Engineer: The target is a DUF3859 domain-containing protein.

Target sequence: MAKRSPVVEMTSYGIYKEWDSKSKHLPKIQEFTTKVPADEEIEFGFIVNIKKAKGEVIEFCIAHPGVKGKKGQTLEPFCGDLHVGSNDWDFYLGDTIQLLDPVDGFESNIGKWRMTITLNDKVIAEKTFDVYARDEGEFWKKRGF

Starting minibinder sequence: MEEEKLISATDSNTGIRYVLYRLENGDKKLEVNGEPFLYIPEGSDAFEVFKKIVRIHRLGYLEGDDDDTIRRLIRIALRNSR

In silico complex, binder last:
């Protein structure tokens, strides 16, 4: 198995530029911040570099502010696992703000988002983001009111 | 024949286990509680697609939708995510 302790570094976090998966595998950092406006297509999260862990399993978790089901119930975080792909591995854990339903879907994204990565039962990366609503006045100003 | 597990997740709300495999031809297979549920053509980002599928399946399951309805919703969502 791995003979040396993995080396972990969070190399960026915050808001990332539009992601072109054909030209690059990782999004480019735009702003180091934990404050994220709830605008369509805003990409946010963090990038970690993990060394000396090829073939090991990381656990990821994205704890969103509470997507609600039809009966108003709050859903649990999205968590799972995947394998580390190389001994010098970059991984983006993040999400995109989406306007699936302009009336309700946008507001379910507002709040605290906690993103974590665990390796060998130890949290190796963690960041909490505040996704906030634009000021109502700023919203109408952009639309010409 | 040979399948490589890429990603798995268990939904603590429902207890449902999702596993995404890569097949020899490059396509992906999603299993839901150990049963083949959906096949996905090569060319998609595995982690992004997996997140979308699990979200849609979870919501449909909680709403009481049948499997065929959920598959249709997933296929629509994957086509619209260009």
């Amino acid at each position: 198995m791995a003979k040396r302790s993995p080396v972990v570094e969070m190399t960026s976090y915050g808001i990332y530029k539009e992601w072109d998966s054909k030209s690059k595998h990782l999004p480019k950092i735009q702003e180091f911040t934990t404050k994220v406006p709830a605008d369509e297509e805003i990409e946010f999260g963090f990038i970690v570099n993990i060394k000396k862990a090829k073939g090991e399993v990381i656990e990821f978790c994205i704890a969103h502010p509470g997507v609600k089901g039809k009966k108003g119930q709050t859903l649990e975080p999205f968590c799972g696992d995947l394998h580390v792909g190389s001994n010098d591995w970059d991984f983006y854990l993040g999400d995109t703000i989406q306007l699936l339903d302009p009336v309700d879907g946008f507001e379910s994204n507002i709040g605290k988002w906690r993103m974590t990565i665990t390796l060998n039962d130890k949290v190796i990366a963690e960041k909490t983001f505040d996704v906030y609503a634009r000021d109502e006045g700023e919203f109408w100003k952009k639309r010409g009111f | 024949m040979e399948e490589e597990k890429l990603i798995s997740a268990t939904d603590s709300n429902t207890g449902i286990r999702y596993v995404l495999y890569r097949l020899e031809n490059g396509d992906k297979k999603l299993e839901v509680n150990g049963e083949p549920f959906l096949y996905i053509p090569e060319g998609s980002d595995a982690f992004e697609v997996f997140k979308k599928i699990v979200r849609i399946h979870r919501l449909g399951y909680l709403e009481g939708d049948d499997d065929d309805t959920i598959r249709r919703l997933i296929r629509i969502a994957l086509r619209n995510s260009r």

Analyst: All the structures and binding outcomes here are computed predictions, not measurements.

Engineer: Does binding rise after the binder change R55Y?

Analyst: No, it is predicted to fall. Arg55, in the binder's first helix, only grazes target Leu100, yet with tyrosine there the binder has no reliable placement. That faint contact does not explain the loss.

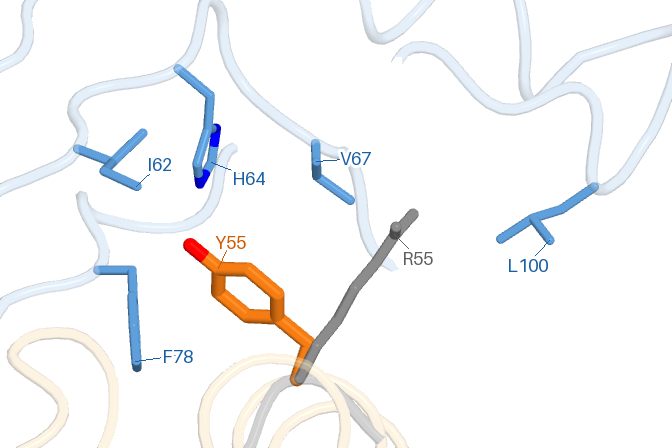
R55Y is laid onto the earlier design's pose, with the old side chain gray, the new one orange and target residues, including Phe78 and Leu100, blue. Here and below, any dashes link polar atoms that lie close in one sampled model; the description keeps to bonds found in a majority of the models.

Engineer: With N13V, is binding tightened or loosened?

Analyst: Loosened, by the look of the prediction. In a binder loop, Asn13 rests against target Leu75 and Glu76 and hydrogen-bonds to the latter's backbone. Valine's branched, nonpolar side chain cannot make that bond, which may be why the mutant finds no clear position.

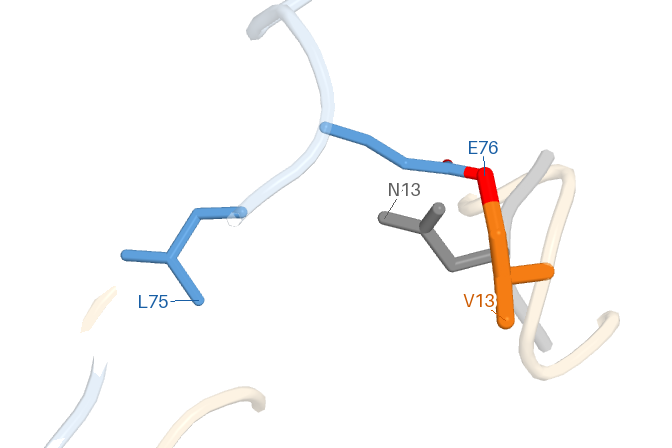
N13V is shown beside target Leu75 and Glu76.

Engineer: Is binding preserved, improved or reduced following S8E, F50D and L62F?

Analyst: Reduced, as modelled, and the docking becomes uncertain. Binder Ser8 pairs backbone to backbone with target Asp81 and also hydrogen-bonds to it. Binder Phe50 lies against target Phe78, while binder Leu62 skims target Gln73 and Leu75. An acid beside Asp81 and another against an aromatic ring both look unfavorable, but neither is isolated.

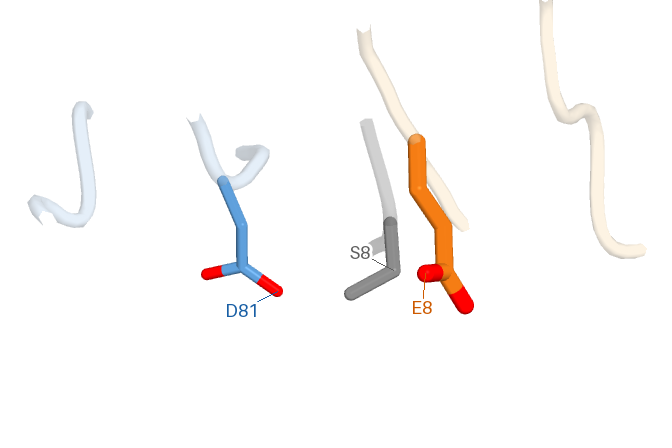
S8E is shown with target Asp81.

Engineer: Does binding rise after I7L, S8N and E63G?

Analyst: No, predicted binding stays about flat, in a different pose. Binder Ser8's bonds to target Asp81 disappear, as do the light touches of binder Ile7 on target Phe60, Asp81 and Leu82 and of binder Glu63 on target Lys70. None of the replacements makes a lasting contact, and the starting design remains the baseline.

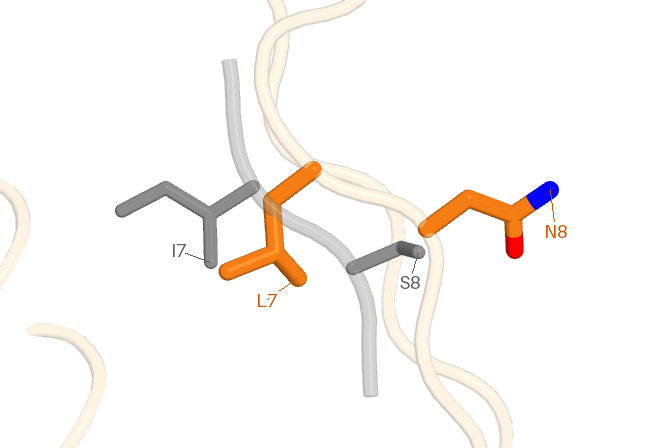
S8N and I7L are shown with the old binder laid onto the new pose.

Engineer: Does N13Y tighten or loosen binding?

Analyst: It loosens it in the prediction, leaving no settled pose. The ring may fit poorly where binder Asn13 meets target Leu75 and Glu76. Together with the valine result, this suggests that a compact polar side chain suits this loop position.

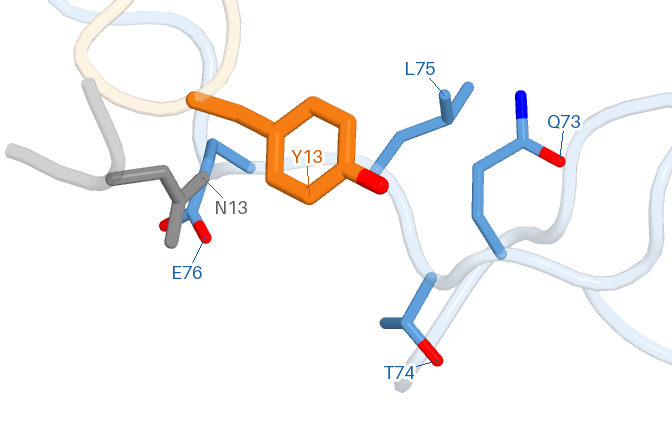
N13Y is shown near target Gln73, Thr74, Leu75 and Glu76.

Engineer: Is binding preserved, improved or reduced following K51Y and E63L?

Analyst: Reduced, by prediction, with no dependable pose. Binder Lys51 lies along target Phe78 and hydrogen-bonds to the backbone of target Gly94, whereas binder Glu63 hardly reaches target Lys70. Tyrosine probably cannot mimic lysine's flexible stem and bonding tip, though either change could contribute.

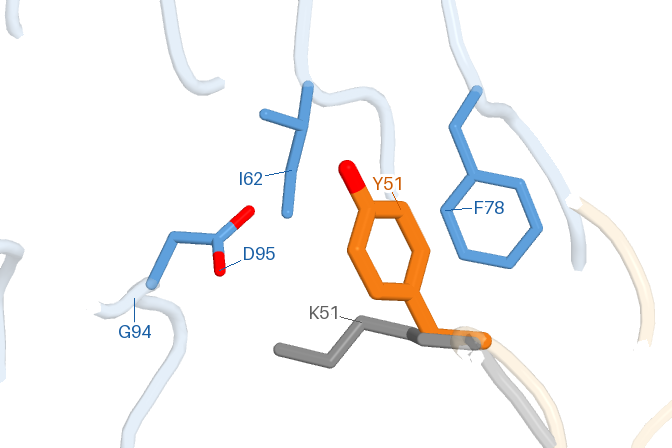
K51Y is laid onto the earlier design's pose near target Phe78, Gly94 and Asp95.

Engineer: Does binding rise after K5N, R55Y and R58Y?

Analyst: No, computed binding falls and the placement is unclear. All three original contacts are faint: binder Lys5 with target His83, binder Arg55 with target Leu100, and binder Arg58 with target His64 and Leu75 through Phe78. R55Y is unfavorable alone, so this says little about the other two.

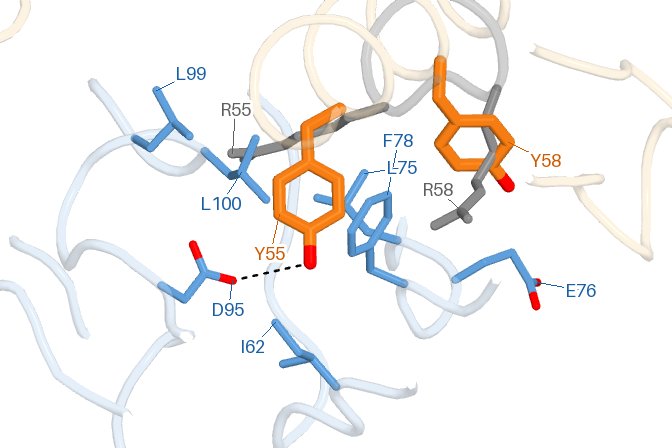
R55Y and R58Y are shown with target residues including Glu76, Phe78, Asp95 and Leu100.

Engineer: With S12P, is binding tightened or loosened?

Analyst: Tightened greatly, by the look of the prediction, and this mutant becomes the baseline. Binder Ser12 only brushes target Glu76, while proline sits against it. Proline's ring adds packing surface and restricts the backbone, which may hold the loop in a useful shape. Binder Asn13 gains a hydrogen bond to the backbone of target Thr74, and binder Asp45 gains one to target Trp19. The gain comes despite binder Phe50 leaving target Phe78 and binder Lys28 nearing the like charge of target Lys24.

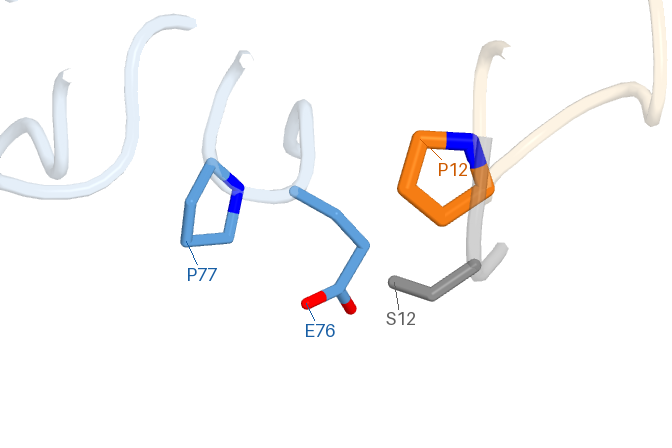
S12P is shown beside target Glu76 and Pro77.

Engineer: Is binding preserved, improved or reduced following K51E, L73F and A77I?

Analyst: Sharply reduced in the prediction, with no convincing pose. Glutamate's side chain cannot donate the hydrogen bond that binder Lys51 gives target Gly94, and it may sit less well on target Phe78. In the binder's second helix, Leu73 and Ala77 only graze the target around Leu100, but enlarging them could also matter.

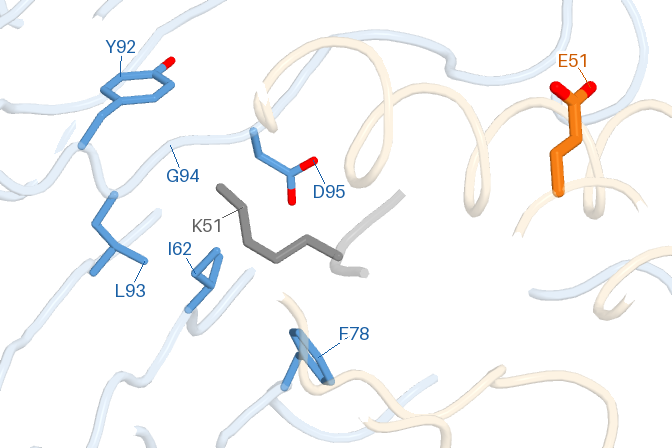
K51E is laid onto the earlier design's pose near target Phe78, Gly94 and Asp95.

Engineer: Does binding rise after A9S and I56M?

Analyst: Yes, predicted binding rises, and both changes join the baseline. Binder Ala9 rests on target Phe78, whereas serine hydrogen-bonds to the backbone of target Cys79, plausibly securing the neighboring strands. Binder Met56 meets target Leu100 just as isoleucine does. Elsewhere, binder Phe50 returns to target Phe78 and binder Arg58 bonds to the backbone of target Pro77. Binder Asn13 loses its packing on target Leu75 and its bond to target Glu76, and binder Asp45 its bond to target Trp19. Neither change can be credited alone.

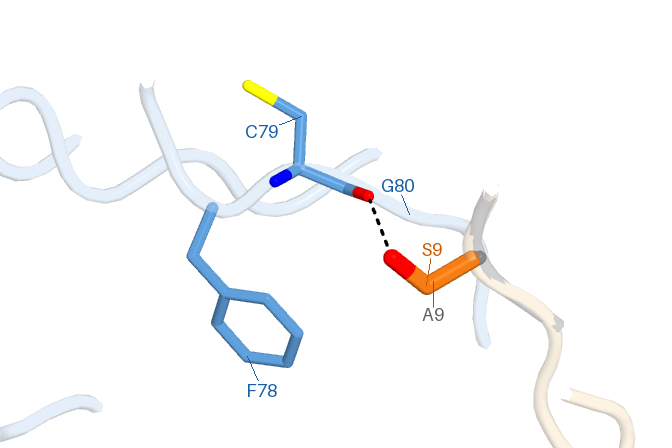
A9S is shown with target Phe78, Cys79 and Gly80.

Engineer: With I7W and G60E, is binding tightened or loosened?

Analyst: Much loosened, as modelled, and the binder has no clear seat. Binder Ile7 nestles against target Phe60 and Leu82, and the backbone of binder Gly60 hydrogen-bonds to target Lys70. Tryptophan may be too bulky for that hydrophobic spot, or replacing glycine may strain the backbone.

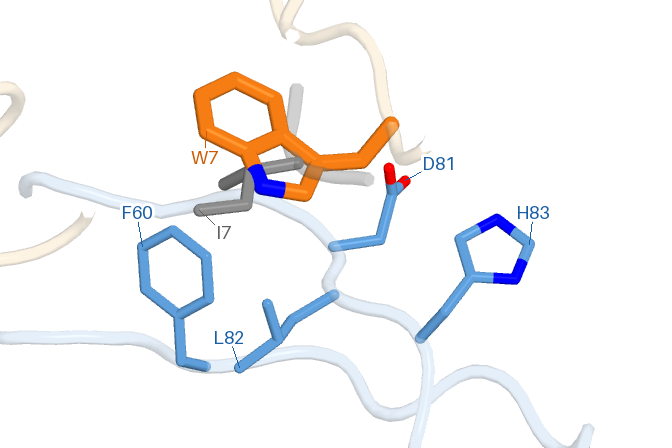
I7W is laid onto the earlier design's pose near target Phe60 and Leu82.

Engineer: Is binding preserved, improved or reduced following D11S, M56T and I76E?

Analyst: Improved, by prediction, so all three carry forward. Binder Asp11 has no consistent contact, while serine hydrogen-bonds to target Glu76. Replacing an acid with a donor near another acid makes chemical sense, though it is not isolated here. Binder positions 56 and 76 both let go of target Leu100. Binder Lys5, Phe47 and Glu48 gain packing on target His83, Phe78 and Ser21 respectively, while binder Asn13, Glu48 and Lys52 lose their respective contacts with target Thr74, Tyr92 and Trp19.

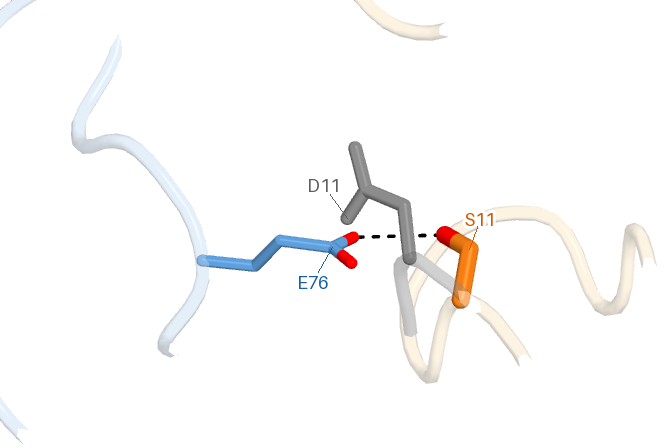
D11S is shown with target Glu76.

Engineer: Does binding rise after S8R?

Analyst: No, it is predicted to fall steeply. Binder Arg8 keeps serine's backbone pairing with target Asp81 and adds packing and a salt bridge to it. However, binder Lys5 comes off target His83, and binder Arg82 loses its backbone bond with target Ser21. Making room for the long side chain may disturb the wider fit.

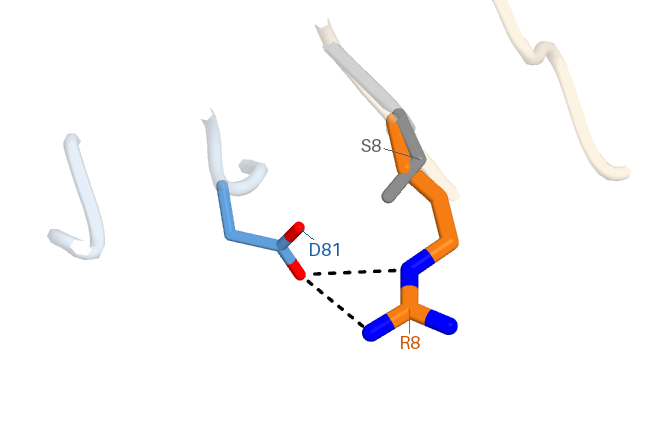
S8R is shown with target Asp81.

Engineer: With F47K and R58K, is binding tightened or loosened?

Analyst: Greatly loosened in the prediction, with no trustworthy pose. Binder Phe47 sits among target Phe60, Phe78, Phe91 and Leu93, a hydrophobic patch where burying lysine's charge is probably costly. Binder Arg58 lies against target Glu76 and forms a salt bridge with it, so that change may share the blame.

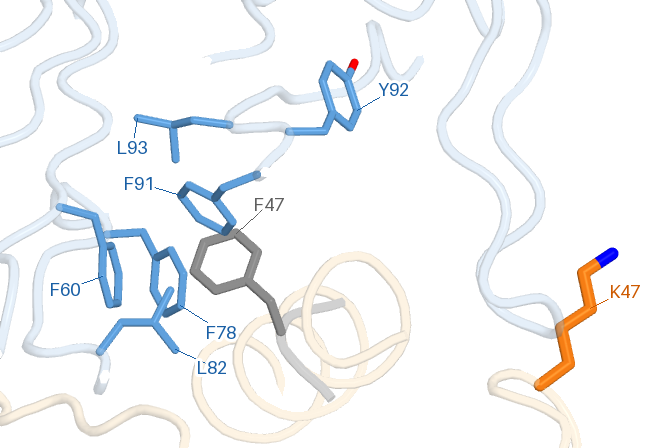
F47K is laid onto the earlier design's pose among target Phe60, Phe78, Phe91 and Leu93.

Engineer: Is binding preserved, improved or reduced following S11D, R58K and E63H?

Analyst: Heavily reduced, as computed. Target Glu76 loses both its hydrogen bond from binder Ser11 and its salt bridge from binder Arg58, whose replacement rests on target Leu75 instead. Binder His63 still touches target Lys71 but lacks glutamate's salt bridge. Binder Leu59 gains contact with target Leu75, and binder Lys5 loses target His83. The lost polar pairings probably matter, in unknown shares.

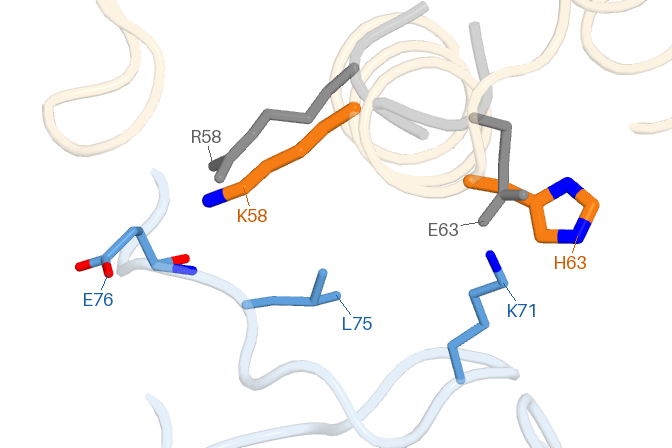
R58K and E63H are shown with target Lys71, Leu75 and Glu76.

Engineer: Does binding rise after L6K, E48D and E63H?

Analyst: No, modelled binding drops sharply and the pose shifts. Binder Leu6 pairs its backbone with target His83, but lysine only skims that strand. Binder His63 again lacks the salt bridge to target Lys71. Binder Asp48 keeps glutamate's packing on target Trp19 and Ser21 without its close approach to the like charge of target Glu43, but any relief seems outweighed.

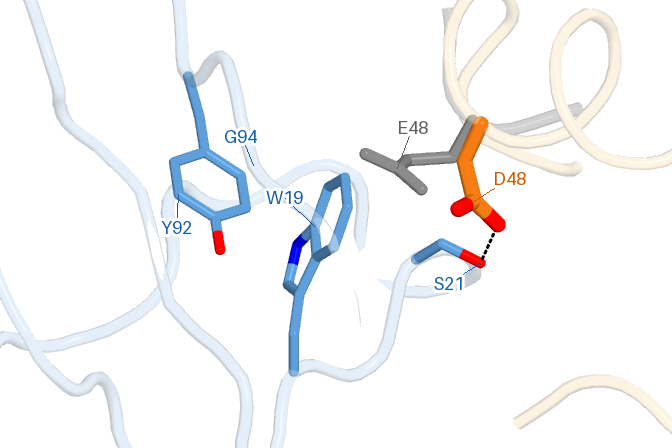
E48D is shown with target Trp19, Ser21, Tyr92 and Gly94.

Engineer: With V54W and R82W, is binding tightened or loosened?

Analyst: Seemingly neither, in the prediction, so the baseline stays. Binder Trp54 keeps valine's contact with target Phe78 and also reaches target Glu76. Binder Trp82 exchanges arginine's backbone bond with target Ser21 for a backbone bond and packing with target Lys22. The larger rings are accommodated without evident net benefit.

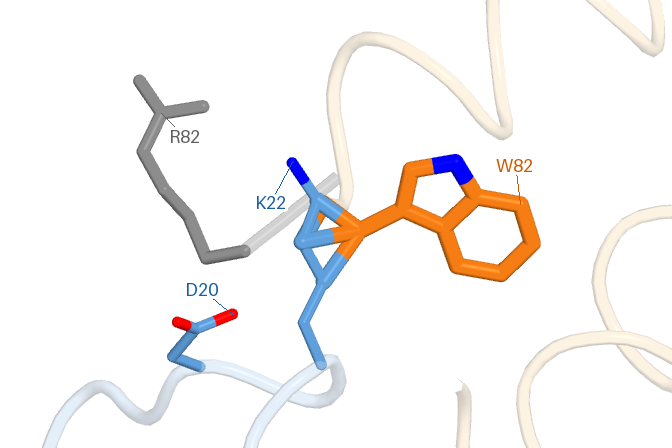
R82W is shown near target Asp20 and Lys22, with the old binder laid onto the new pose.

Engineer: Is binding preserved, improved or reduced following S8K and S44Q?

Analyst: Strongly reduced, by prediction. Binder Lys8 keeps the backbone pairing with target Asp81 and adds packing and a salt bridge. Binder Gln44 rests on target Lys22, which serine only brushes, and binder Phe47 gains target Leu82. Yet target Ser21 loses its contacts with binder Glu48 and Arg82. The resemblance to S8R points toward position 8, though S44Q is not excluded.

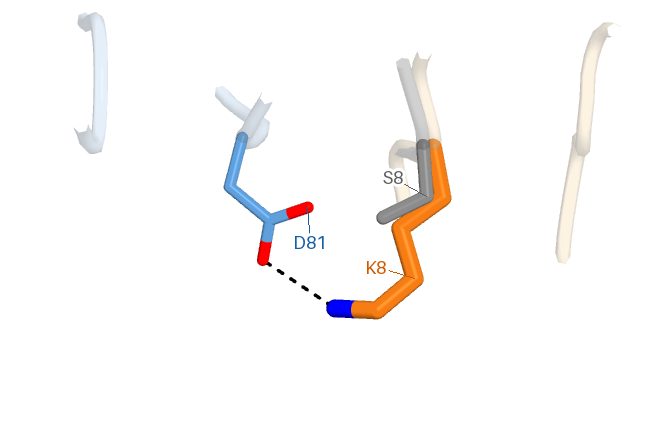
S8K is shown with target Asp81.

Engineer: Which design is best overall?

Analyst: The baseline carrying A9S, D11S, S12P, I56T (by way of methionine) and I76E. It is predicted to bind far better than the start, with a confidently modelled interface.

Final sequence: MEEEKLISSTSPNTGIRYVLYRLENGDKKLEVNGEPFLYIPEGSDAFEVFKKIVRTHRLGYLEGDDDDTIRRLIREALRNSR

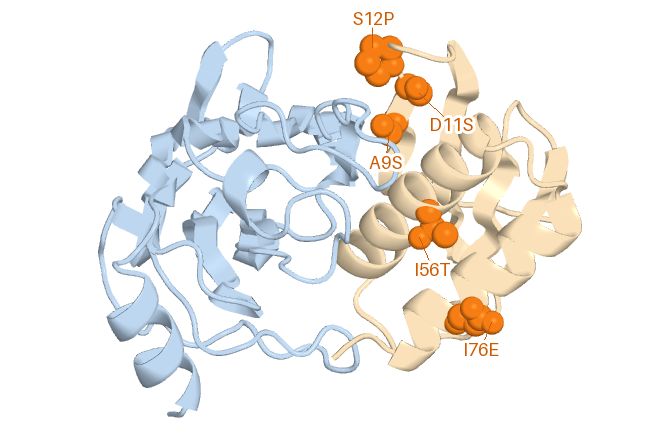
The whole final complex shows the target in pale blue and the binder in pale orange, with side chains that differ from the start as orange spheres.

Engineer: What does this target want from a binder?

Analyst: The predictions favor a binder strand running along target Cys79 to His83, with backbone pairing from binder Leu6 and Ser8, a small hydrogen-bond donor at position 9, and the moderately sized Ile7 against target Phe60 and Leu82. In the following binder loop, Pro12 against target Glu76 is the one improvement traced to a single change.

They also favor hydrophobic cover from the binder's first helix: Phe47 in the target's aromatic patch, and Phe50, Val54 and the stem of Lys51 on target Phe78, with that lysine bonding to target Gly94. Polar partners surround this core. Binder Ser11 and Arg58 meet target Glu76, binder Arg55 meets target Asp95, and binder Glu63 meets target Lys71, while the backbones of binder Asp45 and Arg82 hold target Ser21.

On the binder, the predictions argue against long charged side chains at position 8, even when they form a salt bridge, against valine or tyrosine at 13, and against tyrosine at 55. Less certainly, because the changes come in groups, they disfavor charge at 47 or 50, tryptophan at 7, replacing Lys51, and giving up the strand pairing or the surrounding salt bridges.